# Reading a minibinder's interface, mutant by mutant

The starting design is a helical minibinder of 83 residues, modelled against a DUF1858 domain-containing protein from a Syntrophomonadaceae bacterium.

Target sequence: MTIITPGMSLLQIVELSPQSEEVFHQYDAEAGCCILCNNLFDSLEEVAKIYSLDLNQILAKLKGLDHTMEG

Starting binder: KSREEIREKMLDFLDRVIKVLERISDGEGDPFLFFLRYVREMLESGDLDQALEYVEKFEQNPGRPARRLARFFFEEVIEIMAQ

Structure prediction before any mutation:
């Protein structure tokens, strides 16, 4: 199951989709830290707010993992 | 909620978090992972009160890298206790 919503915690997301770890790593430079290491229990929505990230872009990348893998 | 139920829910939550952190962390020099493992050991030995006190103390002085995680973990523990 690959339904990812902005209310899910980063823990929930990586449990559902282990490949999501790489997506979050792509944003570590922008955040200035390891996002997963510091925000594991925060919702995706909150993480985007904290680090001023583009929530919709992150969601698109996370949902695109299924498309890419299926492809 | 019984103390046994609280302990079991905390152990389940710890196992989930430790599993993820061991994967994303190199493990060495990660004070939060060490903290979680120590709390887990206290809970397995039946020291719920000691574990809760240790969680509270860590949340107050977690160090920079673990500050947000420690706070959130403390809040999850409170939620588990309150149901």
């Amino acid at each position: 199951m690959t339904i990812i919503t902005p209310g899910m915690s980063l823990l929930q997301i990586v449990e559902l989709s282990p490949q999501s770890e790489e997506v979050f790593h792509q944003y570590d430079a922008e955040a200035g830290c390891c996002i997963l290491c510091n925000n594991l229990f925060d919702s995706l929505e909150e993480v985007a707010k904290i680090y001023s990230l583009d929530l919709n872009q992150i969601l698109a990348k996370l949902k695109g993992l299924d498309h890419t893998m299926e492809g | 909620k019984s103390r046994e139920e609280i302990r079991e829910k905390m152990l389940d939550f710890l196992d989930r978090v430790i599993k993820v952190l061991e994967r994303i962390s190199d493990g060495e020099g990660d004070p939060f992972l060490f903290f979680l493992r120590y709390v887990r050991e206290m809970l397995e030995s039946g020291d719920l009160d000691q574990a809760l006190e240790y969680v509270e103390k860590f949340e107050q002085n977690p160090g920079r890298p673990a500050r947000r995680l420690a706070r959130f973990f403390f809040e999850e523990v409170i939620e588990i206790m309150a149901q």

The binder's first helix lies across the target: Phe13, Val17, Val20, Leu21 and Ile24 supply nonpolar contacts, while Arg16 and Arg23 form salt bridges with target Glu15 and Glu21. Phe32 on the second helix and Leu69, Phe72 and Phe73 on the fourth meet Phe41 in a target loop. Next door, binder Arg68 pairs with target Asp42.

All structures and changes in binding here are computed, not measured. Each mutant is built from the incumbent, the best design so far, and compared with it. Mutations are always in the binder.

## Arginine 16 to tryptophan, arginine 68 to isoleucine

Can this pair be regarded as beneficial for engaging the target?

Prediction: No, it is detrimental. The arginines paired with target Glu15 and Asp42, and neither replacement carries a charge. The mutant cannot be placed reliably on the target, so lost salt bridges are only a plausible explanation. The starting design stays.

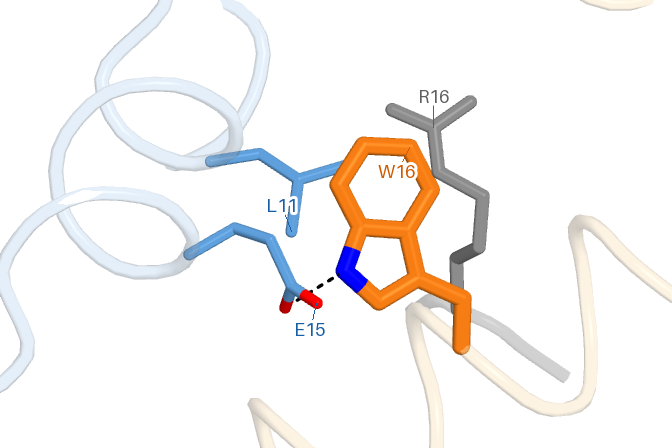
Arginine 16 to tryptophan near target Leu11 and Glu15, with the old side chain gray, the new one orange and target residues blue. In every panel, a dashed line is a polar contact in that particular model; the text goes by what most predictions agree on, which may be fewer bonds.

## Leucine 21 to isoleucine

Could moving this side chain's branch point boost binding?

Prediction: No, binding likely stays level. Either isomer rests against target Leu40, a natural partner for a greasy side chain. Binder Ile24 and Leu69 shed some contacts at little apparent cost. Leu21 is kept.

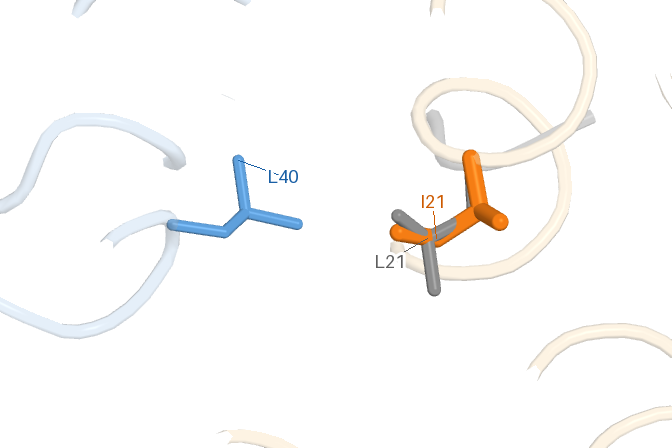
Leucine 21 to isoleucine beside target Leu40.

## Isoleucine 24 to valine, glycine 29 to threonine

Would swapping the incumbent for this double mutant improve our hit?

Prediction: Yes, an improvement. The smaller Val24 still meets target Leu36 and Cys37 but no longer reaches Glu21, and binder Val20 loses target Leu11. Position 29, in a loop, has no lasting contact before or after. The contacts do not explain the gain, and both mutations carry forward.

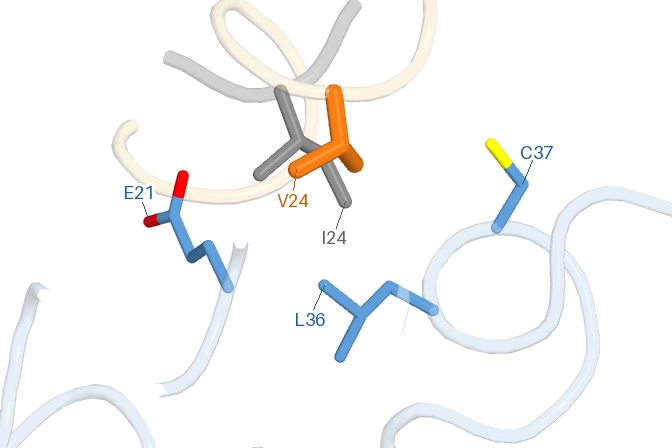
Isoleucine 24 to valine with target Glu21, Leu36 and Cys37.

## Leucine 21 to methionine, phenylalanine 32 to isoleucine

Are these mutations likely to hurt the interaction?

Prediction: Yes, they likely hurt it. Leu21 lay against target Leu40 and Phe32 against target Phe41. Both replacements are hydrophobic but differently shaped, and no dependable bound structure emerges to show which is at fault. The incumbent holds.

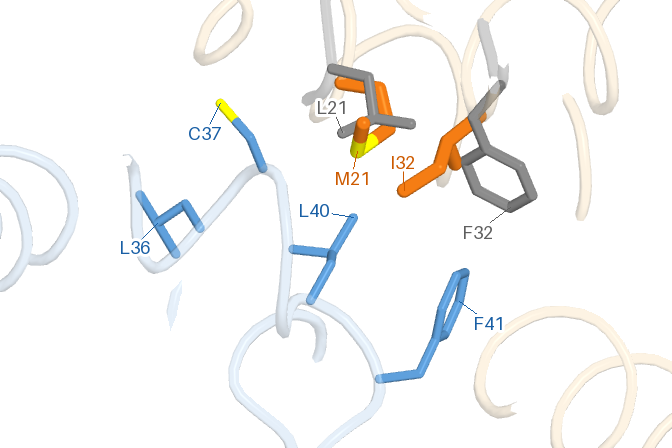
Leucine 21 to methionine and phenylalanine 32 to isoleucine near target Leu36, Cys37, Leu40 and Phe41.

## Phenylalanine 72 to arginine

Good or bad for binding: an arginine in place of this ring?

Prediction: Good, by a large margin. Arg72, on the fourth helix, keeps the contact with target Phe41 and adds salt bridges to target Asp42 and Glu46. Arginine probably suits this border because its hydrocarbon stem can lie along a ring while its charged tip reaches the acids.

Binder Arg68 also settles against target Asp42 and Ile50, and binder Glu76 reaches Phe41, though Leu69 leaves target Leu40. This mutant becomes the incumbent.

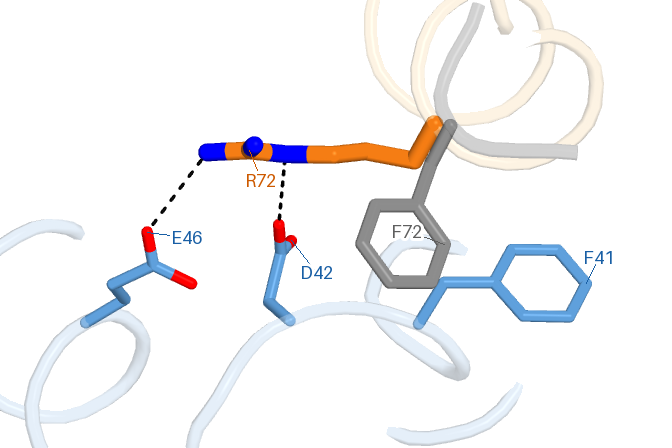
Phenylalanine 72 to arginine with target Phe41, Asp42 and Glu46.

## Arginine 68 to proline, glutamate 76 to glutamine

Can these fourth-helix mutations be counted as beneficial?

Prediction: No, they are detrimental. Pro68 gives up arginine's hold on target Asp42 and Ile50, while Gln76 meets target Phe41 as glutamate did. Binder Arg67 gains a hydrogen bond to the backbone of target Cys37, but Phe32 slips off Phe41. Proline, which can also strain a helix, is the likelier culprit, though it is not tested alone. Neither mutation is kept.

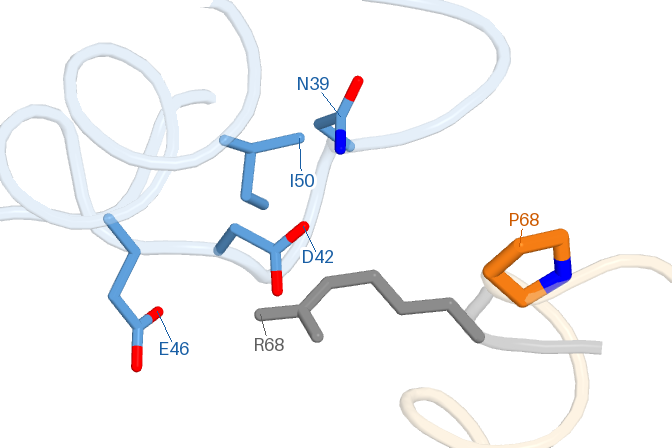
Arginine 68 to proline near target Asn39, Asp42, Glu46 and Ile50.

## Phenylalanine 13 to tyrosine

Could an added hydroxyl strengthen binding?

Prediction: No, it likely reduces binding. Tyr13 touches target Leu11 and Phe41 just as phenylalanine does, while binder Arg68 loses target Ile50. The contacts say little, but a polar hydroxyl may be costly in such oily surroundings. Phe13 stays.

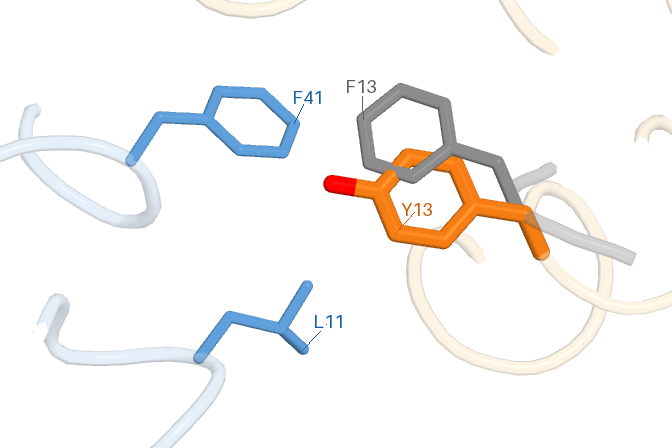
Phenylalanine 13 to tyrosine with target Leu11 and Phe41.

## Phenylalanine 13 to isoleucine, arginine 23 to tyrosine

Would this first-helix double mutant improve on the incumbent?

Prediction: No, a large setback. Ile13 keeps target Phe41 but falls short of Leu11, and Tyr23 leans on target Glu21 without a salt bridge. Binder Phe32 and Arg68 lose contacts too. Shorter reach, lost charge or both could be responsible, and the pair is dropped.

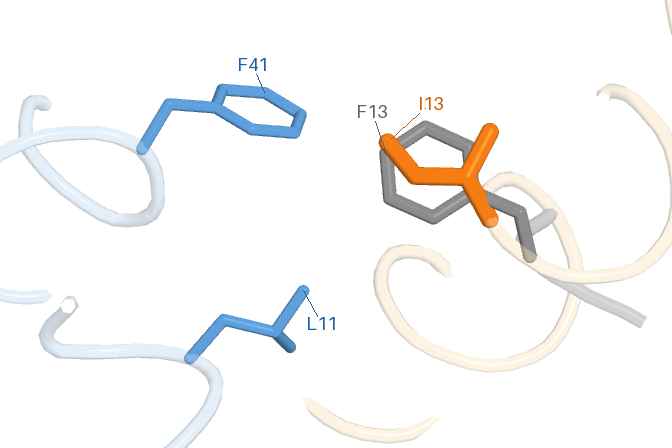
Phenylalanine 13 to isoleucine beside target Leu11 and Phe41.

## Phenylalanine 32 to leucine

Is this second-helix mutation likely to hurt the interaction?

Prediction: Yes, it likely hurts a great deal. Phe32 meets target Phe41, whereas Leu32 only grazes target Cys37. Binder Arg68 also sits less closely on target Asp42. Hydrophobicity alone seems insufficient without the ring's reach, which would fit the earlier Ile32 mutant too. Phe32 remains.

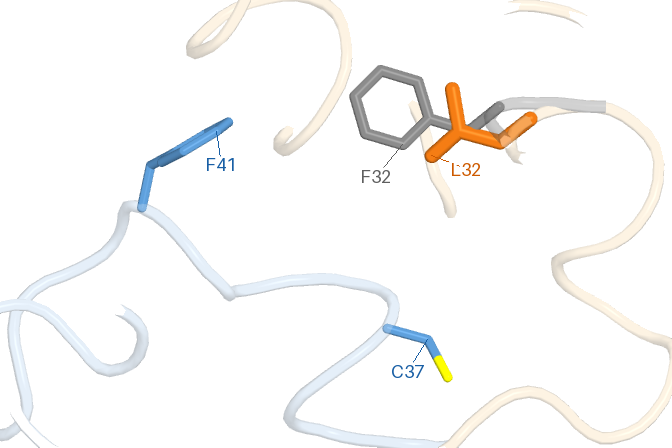
Phenylalanine 32 to leucine with target Cys37 and Phe41.

## Valine 17 to isoleucine, phenylalanine 32 to leucine

Good or bad for binding: a larger residue at 17 alongside leucine at 32?

Prediction: Bad, and badly so. Ile17 adds target Leu40 to valine's contact with Phe41, but Leu32 again just brushes Cys37, and binder Glu76 leaves Phe41. Since Leu32 alone brings a large predicted loss, we learn only that isoleucine does not rescue it. Both are discarded.

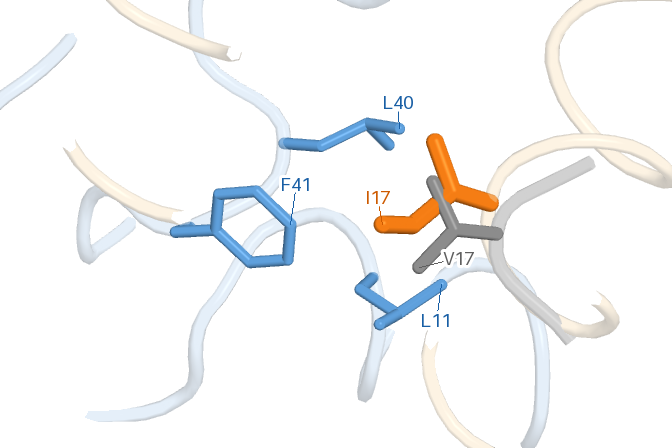
Valine 17 to isoleucine among target Leu11, Leu40 and Phe41.

## Serine 45 to arginine, arginine 68 to histidine

Can this pair be considered beneficial for engaging the target?

Prediction: Yes, it is beneficial. His68 stays against target Asp42, trading the salt bridge for a hydrogen bond and giving up target Ile50. Position 45, on the second helix, makes no consistent contact with either side chain. A compact hydrogen-bonding residue may suffice now that binder Arg72 supplies charge nearby, but the credit cannot be divided. Both mutations join the incumbent.

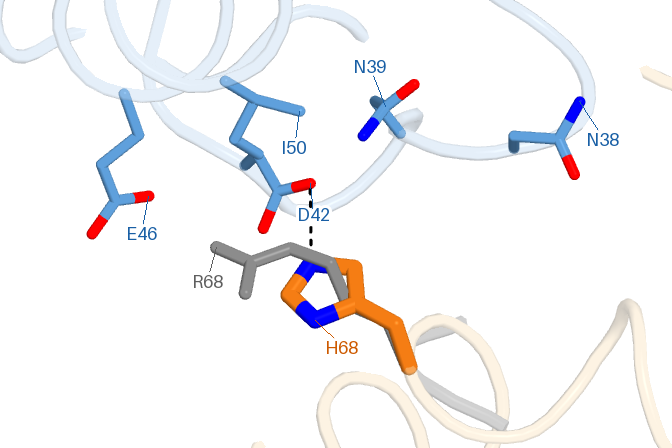
Arginine 68 to histidine near target Asn38, Asn39, Asp42, Glu46 and Ile50.

## Valine 17 to serine, leucine 21 to methionine

Could these first-helix mutations boost binding?

Prediction: No, they likely reduce it. Ser17 still touches target Phe41, and Met21 adds target Cys37 to the existing Leu40 contact. Serine offers an aromatic ring less nonpolar surface than valine does, which may explain the loss. The incumbent is unchanged.

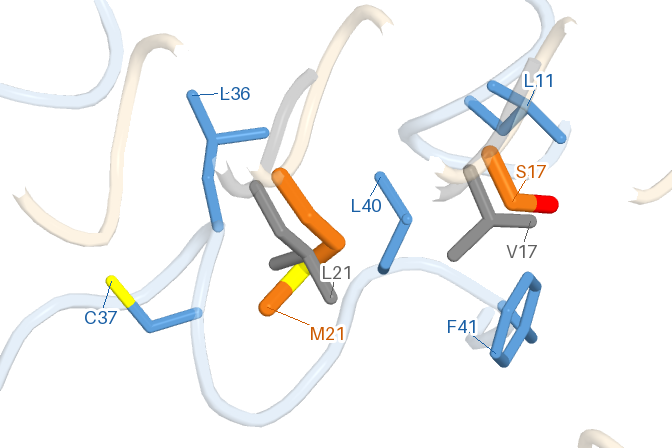
Valine 17 to serine and leucine 21 to methionine with target Leu11, Leu36, Cys37, Leu40 and Phe41.

## Phenylalanine 73 to leucine

Would switching to this mutant give us a better hit?

Prediction: No, a major setback. Leu73 still touches target Phe41, although binder Glu76 no longer does. The broad aromatic ring probably fits against Phe41 in a way leucine cannot: keeping a contact does not guarantee keeping its quality. Phe73 stays.

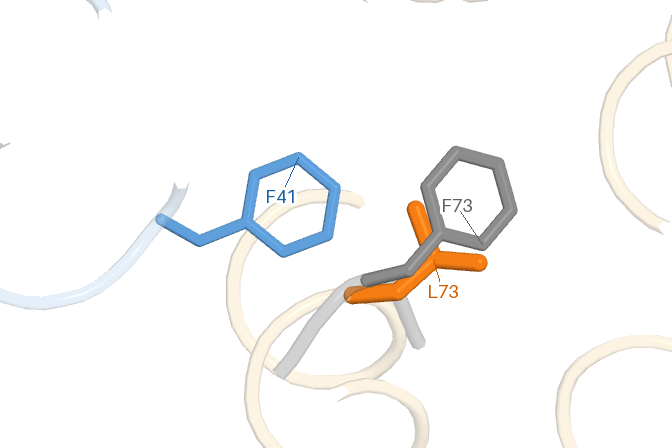
Phenylalanine 73 to leucine beside target Phe41.

## Arginine 16 to glutamine, arginine 23 to methionine

Is replacing these arginines likely to hurt the interaction?

Prediction: Yes, it likely hurts severely. Gln16 hydrogen-bonds to target Glu15 and Met23 scarcely reaches target Glu21, so the first helix loses its salt bridges. Binder Phe32 also parts from target Phe41. Lost charge pairing is a reasonable suspect, though this mutant cannot say which site matters. Both arginines are retained.

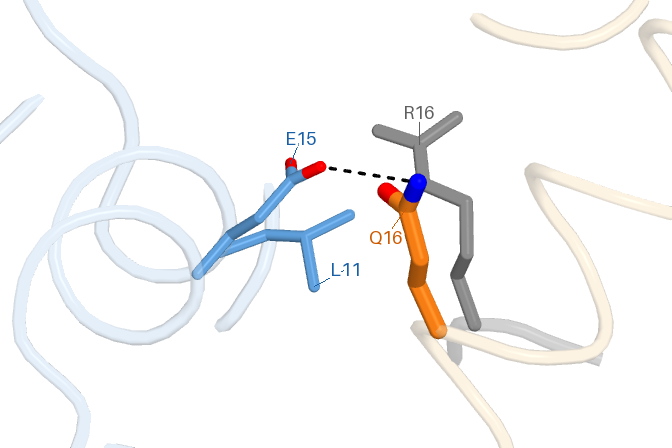
Arginine 16 to glutamine near target Leu11 and Glu15.

## Arginine 23 to asparagine, leucine 69 to isoleucine

Good or bad for binding: these two together?

Prediction: Neither good nor bad. Asn23 gives up the salt bridge and only skims target Glu21, while Ile69 keeps target Phe41 and adds Asn38. Unless the effects cancel, the Glu21 bridge looks dispensable, shifting suspicion in the earlier Arg23 mutants toward positions 13 and 16. The incumbent stands.

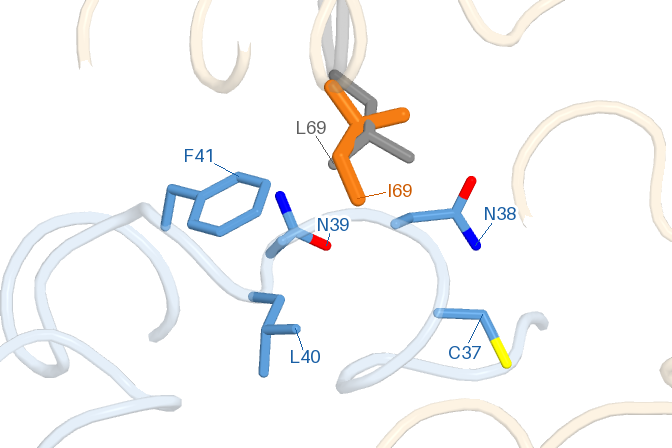
Leucine 69 to isoleucine along target Cys37, Asn38, Asn39, Leu40 and Phe41.

## Phenylalanine 13 to glutamine, leucine 69 to arginine

Can these polar replacements be regarded as beneficial?

Prediction: No, they are strongly detrimental. Gln13 lets go of target Leu11 and Phe41. Arg69 also leaves Phe41, instead touching target Asn38 and hydrogen-bonding to the Cys37 backbone, while binder His68 loses target Asp42. The new bond apparently cannot repay the lost nonpolar cover. Neither mutation is adopted.

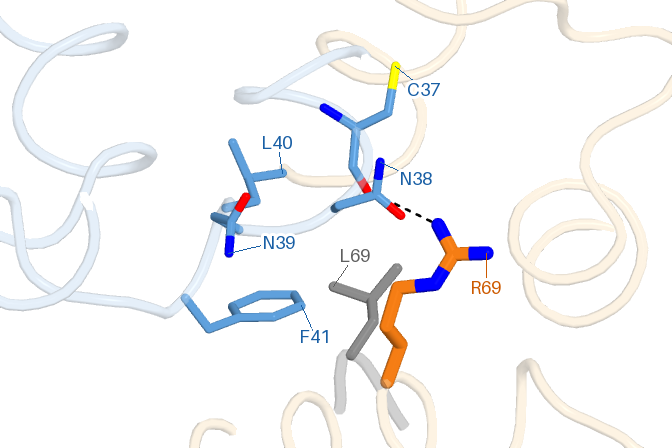
Leucine 69 to arginine along target Cys37, Asn38, Asn39, Leu40 and Phe41.

## Leucine 21 to methionine

Could methionine on its own boost binding?

Prediction: No, binding likely stays level. The flexible Met21 keeps target Leu40 and extends to Cys37 without a clear benefit. This points to Ser17, and less directly Ile32, as the trouble in the earlier pairs containing Met21. Leucine stays.

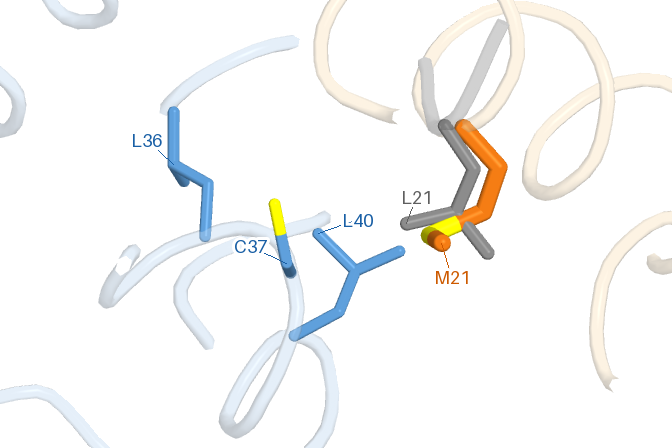
Leucine 21 to methionine with target Leu36, Cys37 and Leu40.

## Arginine 16 to glutamine, leucine 21 to methionine

Would trading the incumbent for this combination improve our hit?

Prediction: No, a large setback. Gln16 lies against target Glu15 without a salt bridge, and Met21 meets target Leu40 as leucine did. Because Met21 alone is about neutral, losing Arg16 is the probable cause. The pair is set aside.

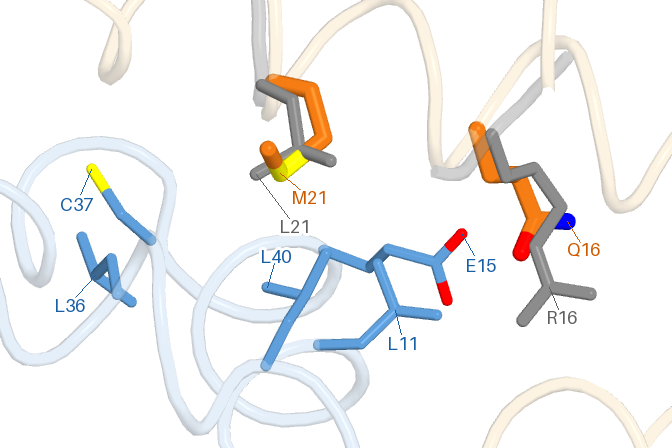
Arginine 16 to glutamine and leucine 21 to methionine near target Leu11, Glu15, Leu36, Cys37 and Leu40.

## Arginine 16 to serine

Is this small polar residue likely to hurt the interaction?

Prediction: Yes, it likely hurts. Ser16 hydrogen-bonds to target Glu15 but lacks arginine's charge and close side-chain fit. Every uncharged replacement tried here appears in a poorer mutant, suggesting that the salt bridge matters. The contacts do not explain why this mutant suffers less than those with glutamine. Arg16 stays.

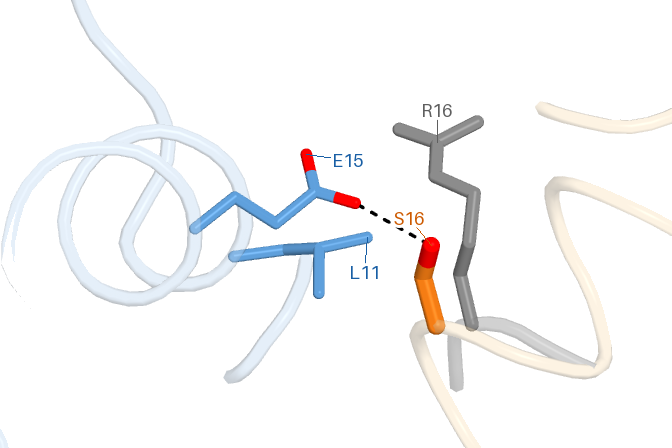
Arginine 16 to serine near target Leu11 and Glu15.

## The final design and what the target wants

The best design overall carries isoleucine 24 to valine, glycine 29 to threonine, serine 45 to arginine, arginine 68 to histidine and phenylalanine 72 to arginine. It is predicted to bind far better than the start, with a confidently modelled interface.

Final binder: KSREEIREKMLDFLDRVIKVLERVSDGETDPFLFFLRYVREMLERGDLDQALEYVEKFEQNPGRPARHLARRFFEEVIEIMAQ

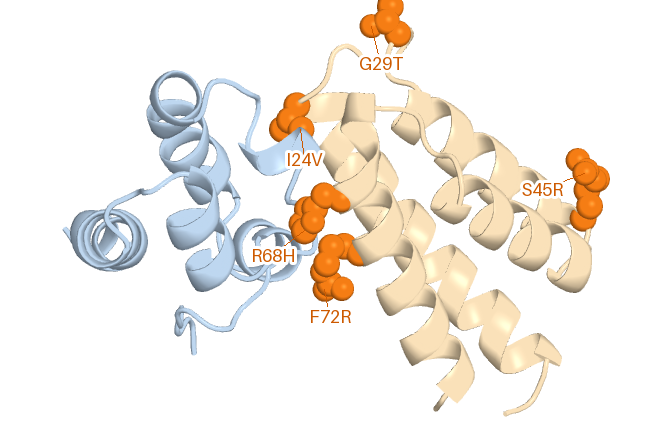
The final complex, with the target pale blue, the binder pale orange and side chains that differ from the start shown as orange spheres.

The predictions favor a snug, largely nonpolar enclosure for target Phe41: phenylalanine at binder positions 13, 32 and 73, valine at 17, and leucine or perhaps isoleucine at 69. Beside it, binder Val20 and Leu21 cover target Leu40, and Val24 meets target Leu36 and Cys37. Position 21 accepts isoleucine or methionine as well.

At the acidic edges, they favor binder Arg16 opposite target Glu15 and binder Arg72, which in the final model lies along target Phe41, hydrogen-bonds to its backbone and pairs with Asp42. Position 68 seems best with a side chain that can bond to Asp42, such as histidine, while the charge at 23 appears negotiable.

The predictions argue against shrinking those phenylalanines, making positions 13, 17 or 69 polar, removing the charge at 16, or putting proline at 68, though several of these warnings rest on paired mutations.